# Fitting an antibody to a Silvanigrellales macro domain

How can a binder cover greasy side chains without stranding the polar groups beside them? This site on a macro domain-containing protein from Silvanigrellales presents a leucine and a phenylalanine on a loop, along with backbone groups that can hydrogen-bond. Nearby, a helical leucine lies among acidic residues.

Target sequence: MLFQIVENIFDLYPEAVAHPVNSIGLSHDLLSKKIKRIWPDYYRDYARACLRKHLEPYRCYHYQINALFGTNHIMTMTIRNNWQEKLKQESMRETIQSFIQQCHEQKITTVAIPIIESVPQKWLESEIENEAKKYYHNTLNTVYLFNNC

Starting antibody Fv: VH: EVQLLESGGGLVQPGGSLRLSCAASGFTFSSYNFSWVRQAPGKGLEWVSSINNNGSLIYYADSVKGRFTISRDNSKNTLYLQMNSLRAEDTAVYYCARVPNPLNLSKDDLPVWGQGTTVTVSS VL: QAVLTQPASLSASPGASASLTCTLRSGISVGGKFIYWYQQKPGSPPQYLLRYYSDSIKQQGSGVPSRFSGSKDASANAGILLISGLQSEDEADYYCMIIYDDRLVFGGGTKLTVL

Predicted complex (target, then binder):
């Protein structure tokens, strides 16, 4: 599996984009503001799901974007129960398991994942690769890592 | 080896119909978007239609909209173009093209074109 | 107004370099686009050469010599195909392509003559 750090990811329209959030409160960080500007229908539906308590913590939810070329998937990753929770490795592992299951079900080949300060990059790469190997016909072959800017 | 092979071209009268097929081999057909691209004699390349991996998204060039139908059968690894109400200006070589997403840069994600099939619309 | 504009023809000498331009319409920035390049010889289908977004994000086609390379000229809002060390077999039609508004958009093509 290829891992690569990329600048200006939103100019490149990756097939899938991960959106790390908390389960209880709406995310308004720089990444979430960019996502809202680019995909306002996604953010509206994400916000509705969040306010209706449909987002369980430590899970991944798939959102389909109807574009033939460019970004087709937003992967909502509930990495925290609430915005005050310190990120835990075991919670992140559970989230990664759900994330890879969704990538497999949606036949995603390429995903962009924002760099999360408290998540070591080599650990994340190892966890993604190990989880993906559990699937017989894994399609995920490339992960782009990017900074929120 | 990754291959695309078009068939079904021929000579047809204006107002007639043809169905083009594109047989794919050497890769996972259901993972890719596909396009039809045509080239009239002595002219450049013209995009005709595209379809996503599961067939849920389809786009047409304005010049063919309402007359042409793109479809795919992932169980047969085959792409189709149904062409109805054919006109003289539809005369071209028709190419089937595999179109990876732009950031899919692995060696296995190269754009691939078929050899083409010729459609001639003439009285 | 065409989305992509290519000069109709270009001539260059064997061993020299040719710089083929693909200019995007005003309102569409070259900086945000992958520029795809295809070569077509008479009687043959188009052949994929390369795609270029930046020096770190690009792809060379299988078996395509390294003397073919992509770049961008931001001031001209253009993608560039550079062919160095020109050989007689490089004489062909060259098409640029972008993905725009969920469509494949081709330039009109440049006929490269090697004299």
């Amino acid at each position: 599996m290829l891992f690569q750090i990329v600048e200006n990811i939103f100019d490149l329209y990756p097939e899938a984009v991960a959106h790390p959030v908390n389960s209880i409160g709406l995310s308004h960080d720089l990444l979430s503001k960019k996502i809202k500007r680019i995909w306002p229908d996604y953010y509206r539906d994400y916000a509705r799901a969040c306010l209706r308590k449909h987002l369980e913590p430590y899970r991944c939810y798939h959102y389909q974007i109807n574009a033939l070329f460019g970004t087709n998937h937003i992967m909502t990753m509930t990495i925290r129960n609430n915005w005050q929770e310190k990120l835990k490795q075991e919670s992140m592992r559970e989230t990664i398991q759900s994330f890879i299951q969704q990538c497999h079900e949606q036949k995603i080949t390429t995903v962009a994942i924002p760099i999360i300060e408290s998540v070591p990059q080599k650990w994340l790469e190892s966890e993604i690769e190990n989880e993906a190997k559990k699937y017989y016909h894994n399609t995920l072959n490339t992960v782009y890592l990017f900074n929120n800017c | 080896e990754v291959q695309l092979l078009e068939s079904g071209g021929g000579l047809v009268q204006p107002g007639g119909s043809l169905r083009l097929s594109c047989a794919a081999s050497g890769f996972t057909f259901s993972s890719y978007n596909f396009s039809w691209v045509r080239q009239a004699p002595g002219k450049g390349l013209e995009w005709v239609s595209s379809i996503n991996n599961n067939g849920s998204l389809i786009y047409y060039a304005d010049s063919v909209k309402g007359r042409f139908t793109i479809s795919r059968d992932n169980s047969k690894n085959t792409l189709y173009l149904q062409m109805n109400s054919l006109r003289a200006e539809d005369t071209a070589v028709y190419y089937c093209a595999r179109v990876p997403n732009p950031l899919n840069l692995s060696k296995d994600d190269l754009p691939v074109w078929g050899q083409g099939t010729t459609v001639t619309v003439s009285s | 107004q065409a989305v992509l504009t290519q000069p109709a023809s270009l001539s260059a000498s064997p061993g020299a370099s040719a710089s083929l331009t693909c200019t995007l319409r005003s309102g569409i920035s070259v900086g945000g686009k992958f520029i795809y390049w295809y070569q077509q010889k008479p009687g043959s289908p188009p052949q994929y050469l390369l795609r270029y977004y930046s020096d770190s994000i690009k792809q060379q086609g299988s078996g395509v010599p390294s003397r073919f390379s992509g770049s961008k000229d931001a001031s001209a809002n253009a993608g560039i195909l550079l062919i160095s060390g020109l050989q007689s077999e490089d004489e062909a039609d060259y098409y640029c392509m972008i993905i725009y508004d969920d469509r494949l958009v081709f330039g009109g093509g440049t006929k490269l003559t090697v004299l």

All structures and binding effects here are computed, so experiments might show something different. HC and LC mark the antibody's heavy and light chains, each numbered sequentially, and residues without a chain label belong to the target.

Initially, HC Ser50, HC Asn52, HC Leu57 and HC Tyr59 surround Leu68, whose backbone hydrogen-bonds to HC Asn33. HC Val99, LC Ile99 and LC Leu104 meet Phe69. LC Phe34, LC Tyr53 and HC Leu103 cover Leu12. Each mutant is compared with its parent, the best design so far.

## 1. LC G32L + LC I99S

Problem: What happens when CDR-L1 gains a leucine and CDR-L3 trades isoleucine for serine?

Solution: The pair is predicted to impair binding. LC Leu32 rests against Asp11, which glycine only grazes, and the LC Ser56 backbone gains a hydrogen bond to Gln4. LC Ser99 still meets Phe69, but a small polar group probably covers that ring less well.

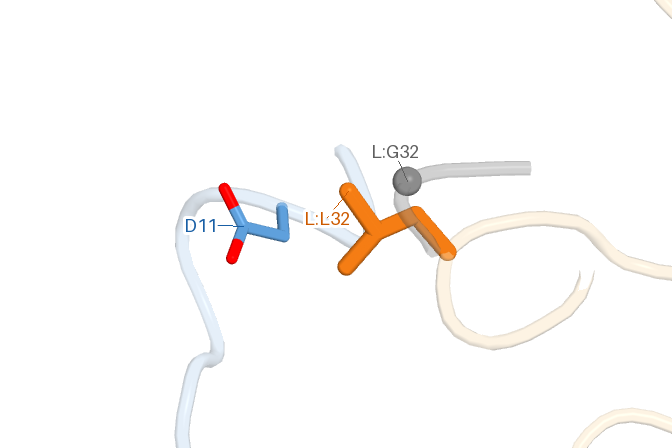
LC G32L beside Asp11, with the old residue gray, the new one orange and the target blue. Only one of the repeated predictions is pictured each time, with dashes for its possible hydrogen bonds; some don't hold up in repeat predictions, and the text doesn't count them.

## 2. HC N104S + HC L105M

Problem: How do two conservative edits in CDR-H3 fare?

Solution: This mutant is a poorer predicted binder. In the parent, HC Asn104 has no consistent contact and HC Leu105 just brushes Tyr144. The mutant cannot be placed reliably, and those sparse contacts do not explain the loss.

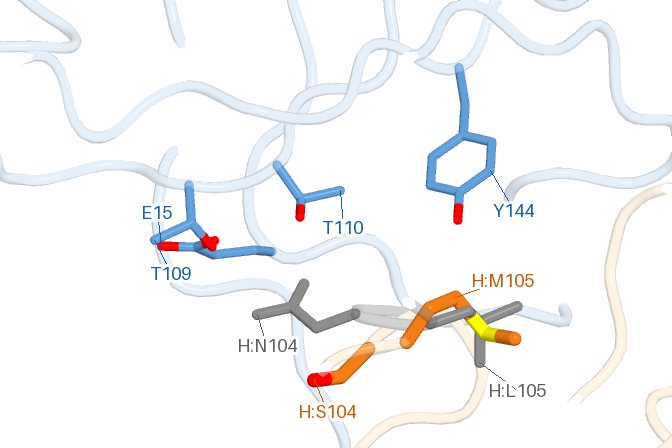
HC N104S + HC L105M with Glu15, Thr109, Thr110 and Tyr144.

## 3. HC N33R + HC S50K

Problem: What do positive charges in CDR-H1 and CDR-H2 do?

Solution: A much weaker binder is expected. Both edits replace compact residues that touch Leu68. The new geometry is uncertain, but long charged chains plausibly crowd that leucine and disrupt the hydrogen bond to its backbone.

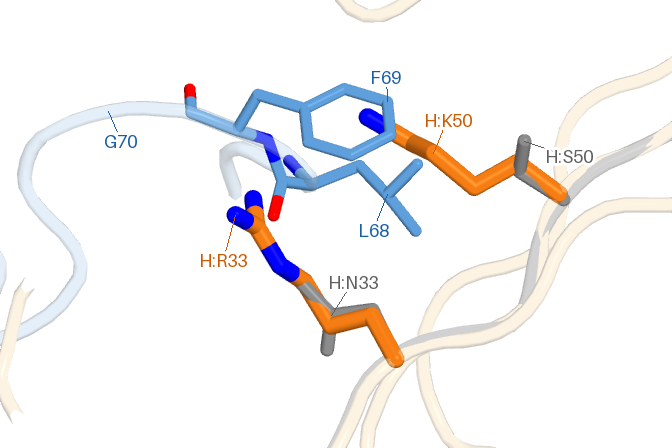
HC N33R + HC S50K overlaid on the parent's pose, with Leu68, Phe69 and Gly70.

## 4. HC I51R + LC Y53L

Problem: What follows from arginine in CDR-H2 and leucine in CDR-L2?

Solution: Predicted binding is essentially unchanged, so the parent stays. HC Arg51, like isoleucine, hardly reaches Leu68. LC Leu53 preserves the contact with Leu12, suggesting that a ring is not essential there. Hydrogen bonds appear from HC Ser56 to Asn66 and from the LC Ser56 backbone to Gln4, without net benefit.

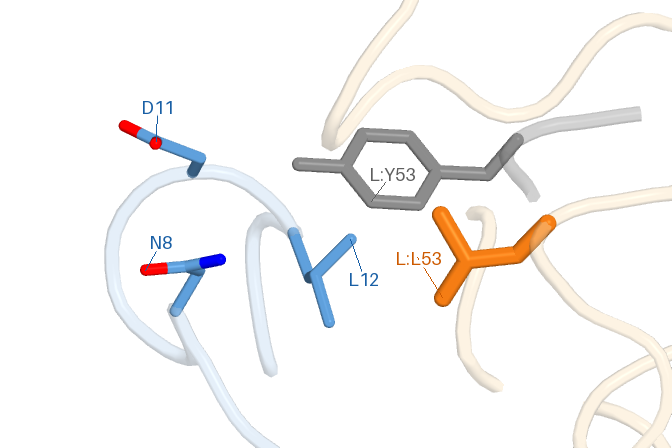
LC Y53L with Asn8, Asp11 and Leu12.

## 5. HC S50G + LC I99K

Problem: How does glycine in CDR-H2 combine with lysine in CDR-L3?

Solution: Together they are predicted to impair binding, and no dependable pose emerges. Glycine removes a side chain touching Leu68, while lysine puts a charge where isoleucine meets Phe69. Either could be costly.

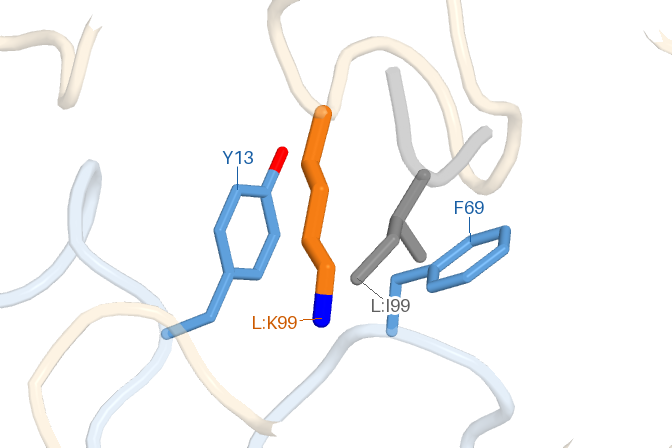
LC I99K with Tyr13 and Phe69.

## 6. LC Y53N + LC D102F

Problem: What if CDR-L2 loses an aromatic ring and CDR-L3 gains one?

Solution: The result is a far poorer predicted binder, with uncertain placement. Asparagine offers Leu12 less nonpolar surface than tyrosine or leucine. Phenylalanine replaces an aspartate that skims Leu68 and Phe69, and its greasiness evidently does not rescue the pair.

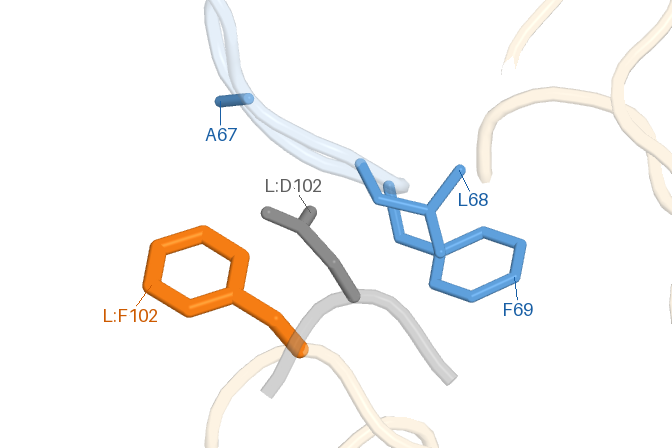
LC D102F with Ala67, Leu68 and Phe69.

## 7. LC I99Y + LC L104V

Problem: What comes of enlarging one CDR-L3 side chain and shrinking another?

Solution: Binding is expected to be much weaker. Both original residues lie against Phe69. Tyrosine may crowd the ring while valine falls short of it, though the model is too unsure to show this.

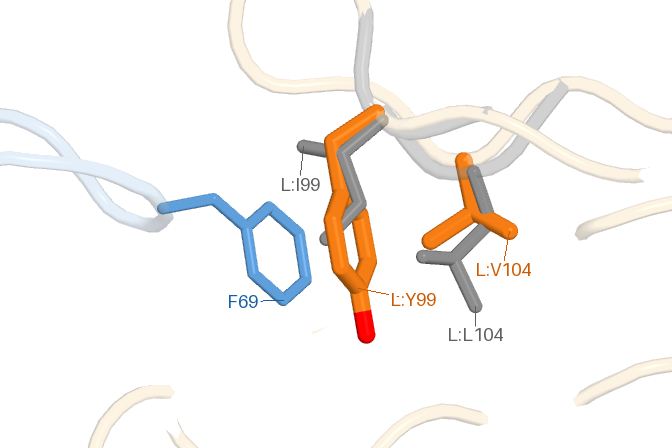
LC I99Y + LC L104V overlaid on the parent's pose, with Phe69.

## 8. HC N52Y + HC N104H

Problem: How do rings compare with asparagines in CDR-H2 and CDR-H3?

Solution: They make a poorer predicted binder, without a trustworthy pose. In the parent, HC Asn52 flanks Leu68, whereas HC Asn104 has no lasting partner. Excess bulk beside Leu68 is one possible cause.

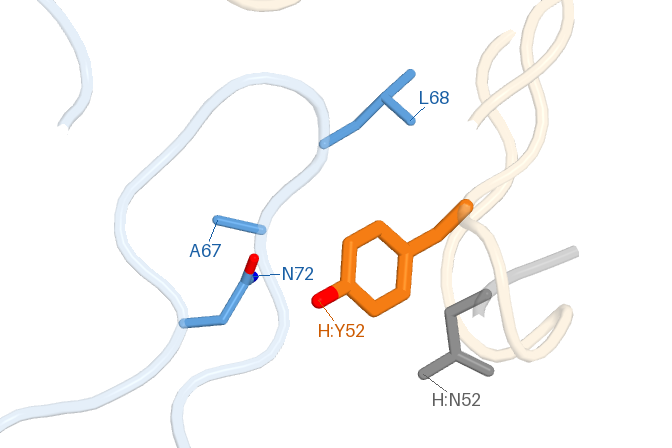
HC N52Y with Ala67, Leu68 and Asn72.

## 9. HC N33Y + HC L103I

Problem: What is the effect of tyrosine in CDR-H1 and a leucine isomer in CDR-H3?

Solution: These edits are predicted to impair binding. HC Leu103 normally nestles against Leu12, Pro14 and Tyr144, and its backbone hydrogen-bonds to Tyr144. Isoleucine's earlier branch may spoil that fit, and tyrosine removes the amide that bonds to Leu68. The new contacts are unresolved.

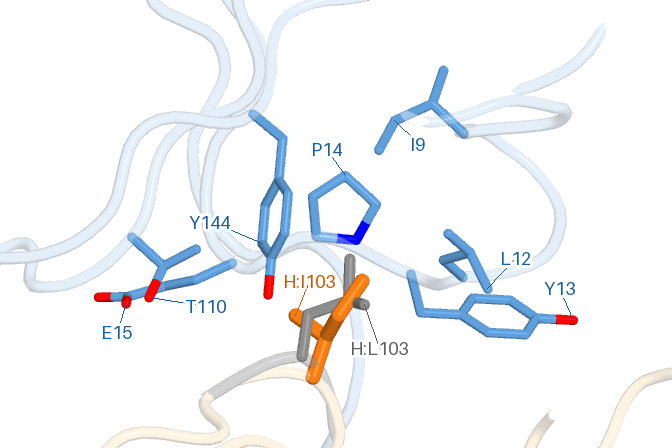
HC L103I with nearby residues including Leu12, Pro14 and Tyr144.

## 10. HC S50W + HC L103W

Problem: How does the site respond to tryptophans in CDR-H2 and CDR-H3?

Solution: This mutant is expected to be a far weaker binder, and its pose is unreliable. Serine already reaches Leu68 and leucine already meets Leu12, Pro14 and Tyr144, so there may be little room for large rings.

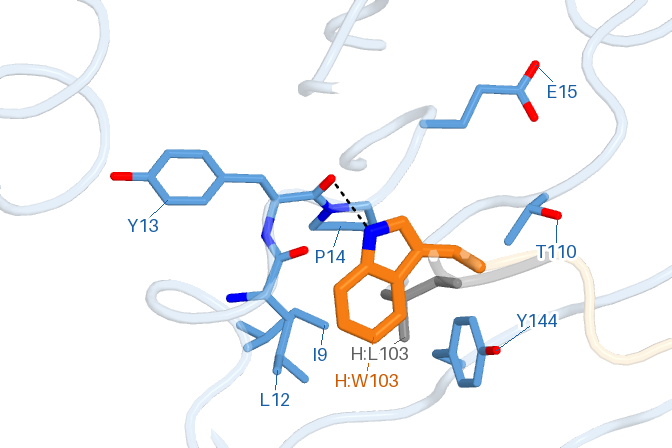
HC L103W with nearby residues including Leu12, Pro14 and Tyr144.

## 11. HC N52F + LC D102M

Problem: What if polar residues in CDR-H2 and CDR-L3 become hydrophobic?

Solution: A weaker binder is expected, with no clear placement. Both positions border Leu68. Phenylalanine may crowd it, as proposed for tyrosine in mutant 8, while methionine removes a carboxylate near the target loop.

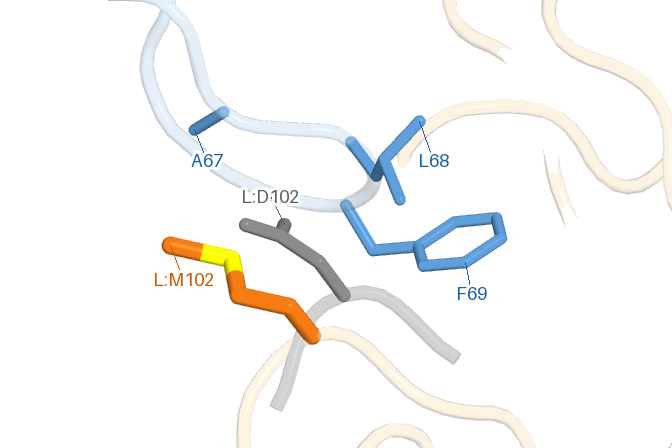
LC D102M with Ala67, Leu68 and Phe69.

## 12. HC S35Y + HC I51L

Problem: How does a larger CDR-H1 residue fare alongside an isomer swap in CDR-H2?

Solution: The combination is predicted to impair binding. HC Tyr35 presses against Phe69, which serine scarcely reaches, and HC Leu51 remains marginal to Leu68. The contacts leave the loss unexplained.

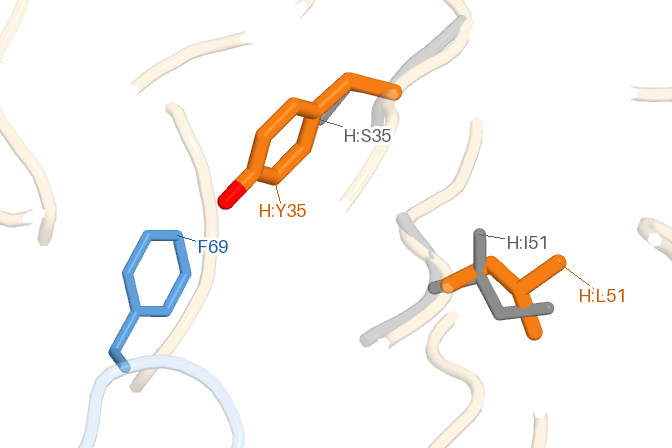
HC S35Y + HC I51L beside Phe69, with the parent overlaid on the mutant's pose.

## 13. LC Y53P + LC D102N

Problem: What do proline in CDR-L2 and a neutral amide in CDR-L3 do?

Solution: They give a much poorer predicted binder, whose pose is in doubt. Proline removes the ring covering Leu12 and may distort its own loop. Asparagine keeps aspartate's size near Leu68 and Phe69 but loses its charge.

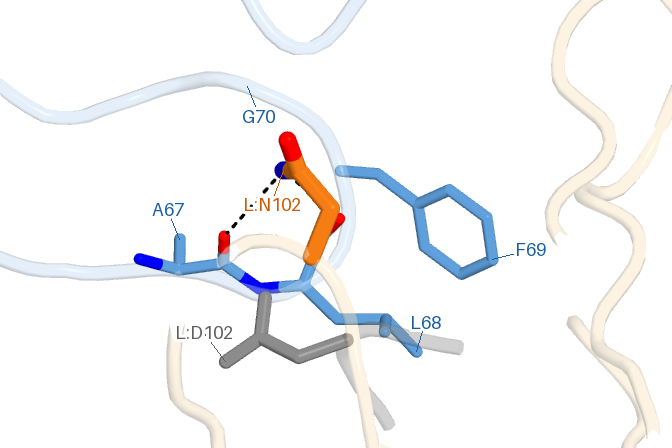
LC D102N with Ala67, Leu68, Phe69 and Gly70.

## 14. HC N53K + LC D102E

Problem: What results from lysine in CDR-H2 and a longer acid in CDR-L3?

Solution: The pair is predicted to improve binding, and this mutant becomes the parent. HC Lys53 forms a salt bridge with Glu15, where asparagine has no stable contact. Unlike the barely engaged aspartate, LC Glu102 lies against Ala67 and Leu68 and hydrogen-bonds to the backbones of Leu68 and Phe69. Its extra methylene probably supplies the reach.

LC Ile57 also meets Val6, and the LC Ser56 backbone bonds to Gln4. Neither edit can be credited alone.

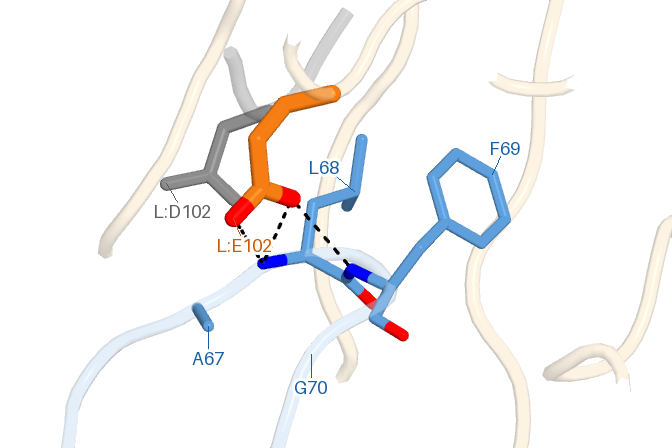
LC D102E with Ala67, Leu68, Phe69 and Gly70.

## 15. HC S106G + LC F34I

Problem: What happens when residues in CDR-H3 and CDR-L1 both shrink?

Solution: A stronger binder is expected, and both edits are kept. Glycine gives up serine's hydrogen bond and packing with Asn141, while LC Ile34 maintains phenylalanine's contact with Leu12. HC Val99 returns to Phe69 in place of the parent's HC Asn101, and LC Ile57 reaches Tyr144. The smaller residues may let the loops settle differently, but their contributions cannot be separated.

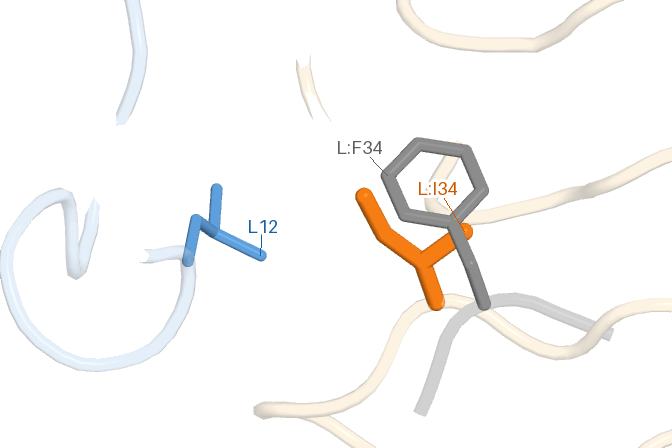
LC F34I beside Leu12.

## What the target asks of a binder

Mutant 15 is the best design, carrying HC N53K + HC S106G + LC F34I + LC D102E. It is a far better predicted binder than the start, with an interface modelled at moderate confidence.

Final sequence: VH: EVQLLESGGGLVQPGGSLRLSCAASGFTFSSYNFSWVRQAPGKGLEWVSSINKNGSLIYYADSVKGRFTISRDNSKNTLYLQMNSLRAEDTAVYYCARVPNPLNLGKDDLPVWGQGTTVTVSS VL: QAVLTQPASLSASPGASASLTCTLRSGISVGGKIIYWYQQKPGSPPQYLLRYYSDSIKQQGSGVPSRFSGSKDASANAGILLISGLQSEDEADYYCMIIYDERLVFGGGTKLTVL

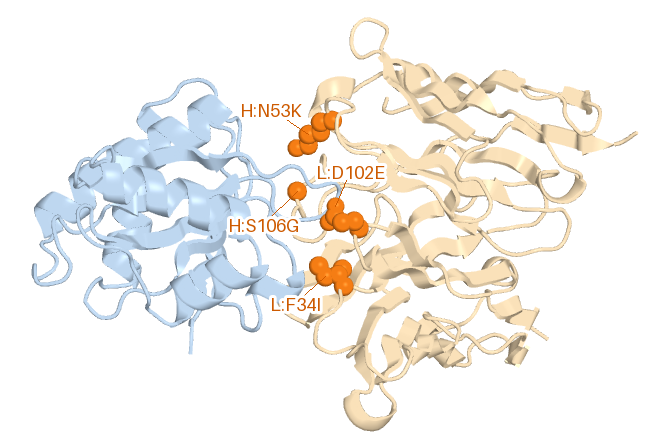
The final complex, with the target pale blue, the binder pale orange and side chains that differ from the start as orange spheres.

The predictions favor snug coverage of Leu68 and Phe69, together with hydrogen bonds to their loop. That means compact polar side chains at HC Asn33, HC Ser50 and HC Asn52, with HC Leu57 and HC Tyr59 completing the wall around Leu68. Aliphatic HC Val99, LC Ile99 and LC Leu104 hold Phe69. The long acid LC Glu102 reaches the backbone from Leu68 through Gly70.

Around Leu12, they favor HC Leu103, LC Ile34 and either tyrosine or leucine at LC position 53. Nearby polar groups find a partner in HC Asn104, which ends up hydrogen-bonded to Glu15, Thr109 and Thr110. The HC Lys53 salt bridge is not among the final contacts, so its importance is uncertain.

The predictions disfavor large rings or positive charges in place of the compact residues around Leu68, polar or aromatic replacements for LC Ile99, reshaping HC Leu103, and asparagine or proline at LC position 53. Every mutant lacking the acid at LC position 102 also fares worse. Because all edits come in pairs, these preferences for single positions remain inferences.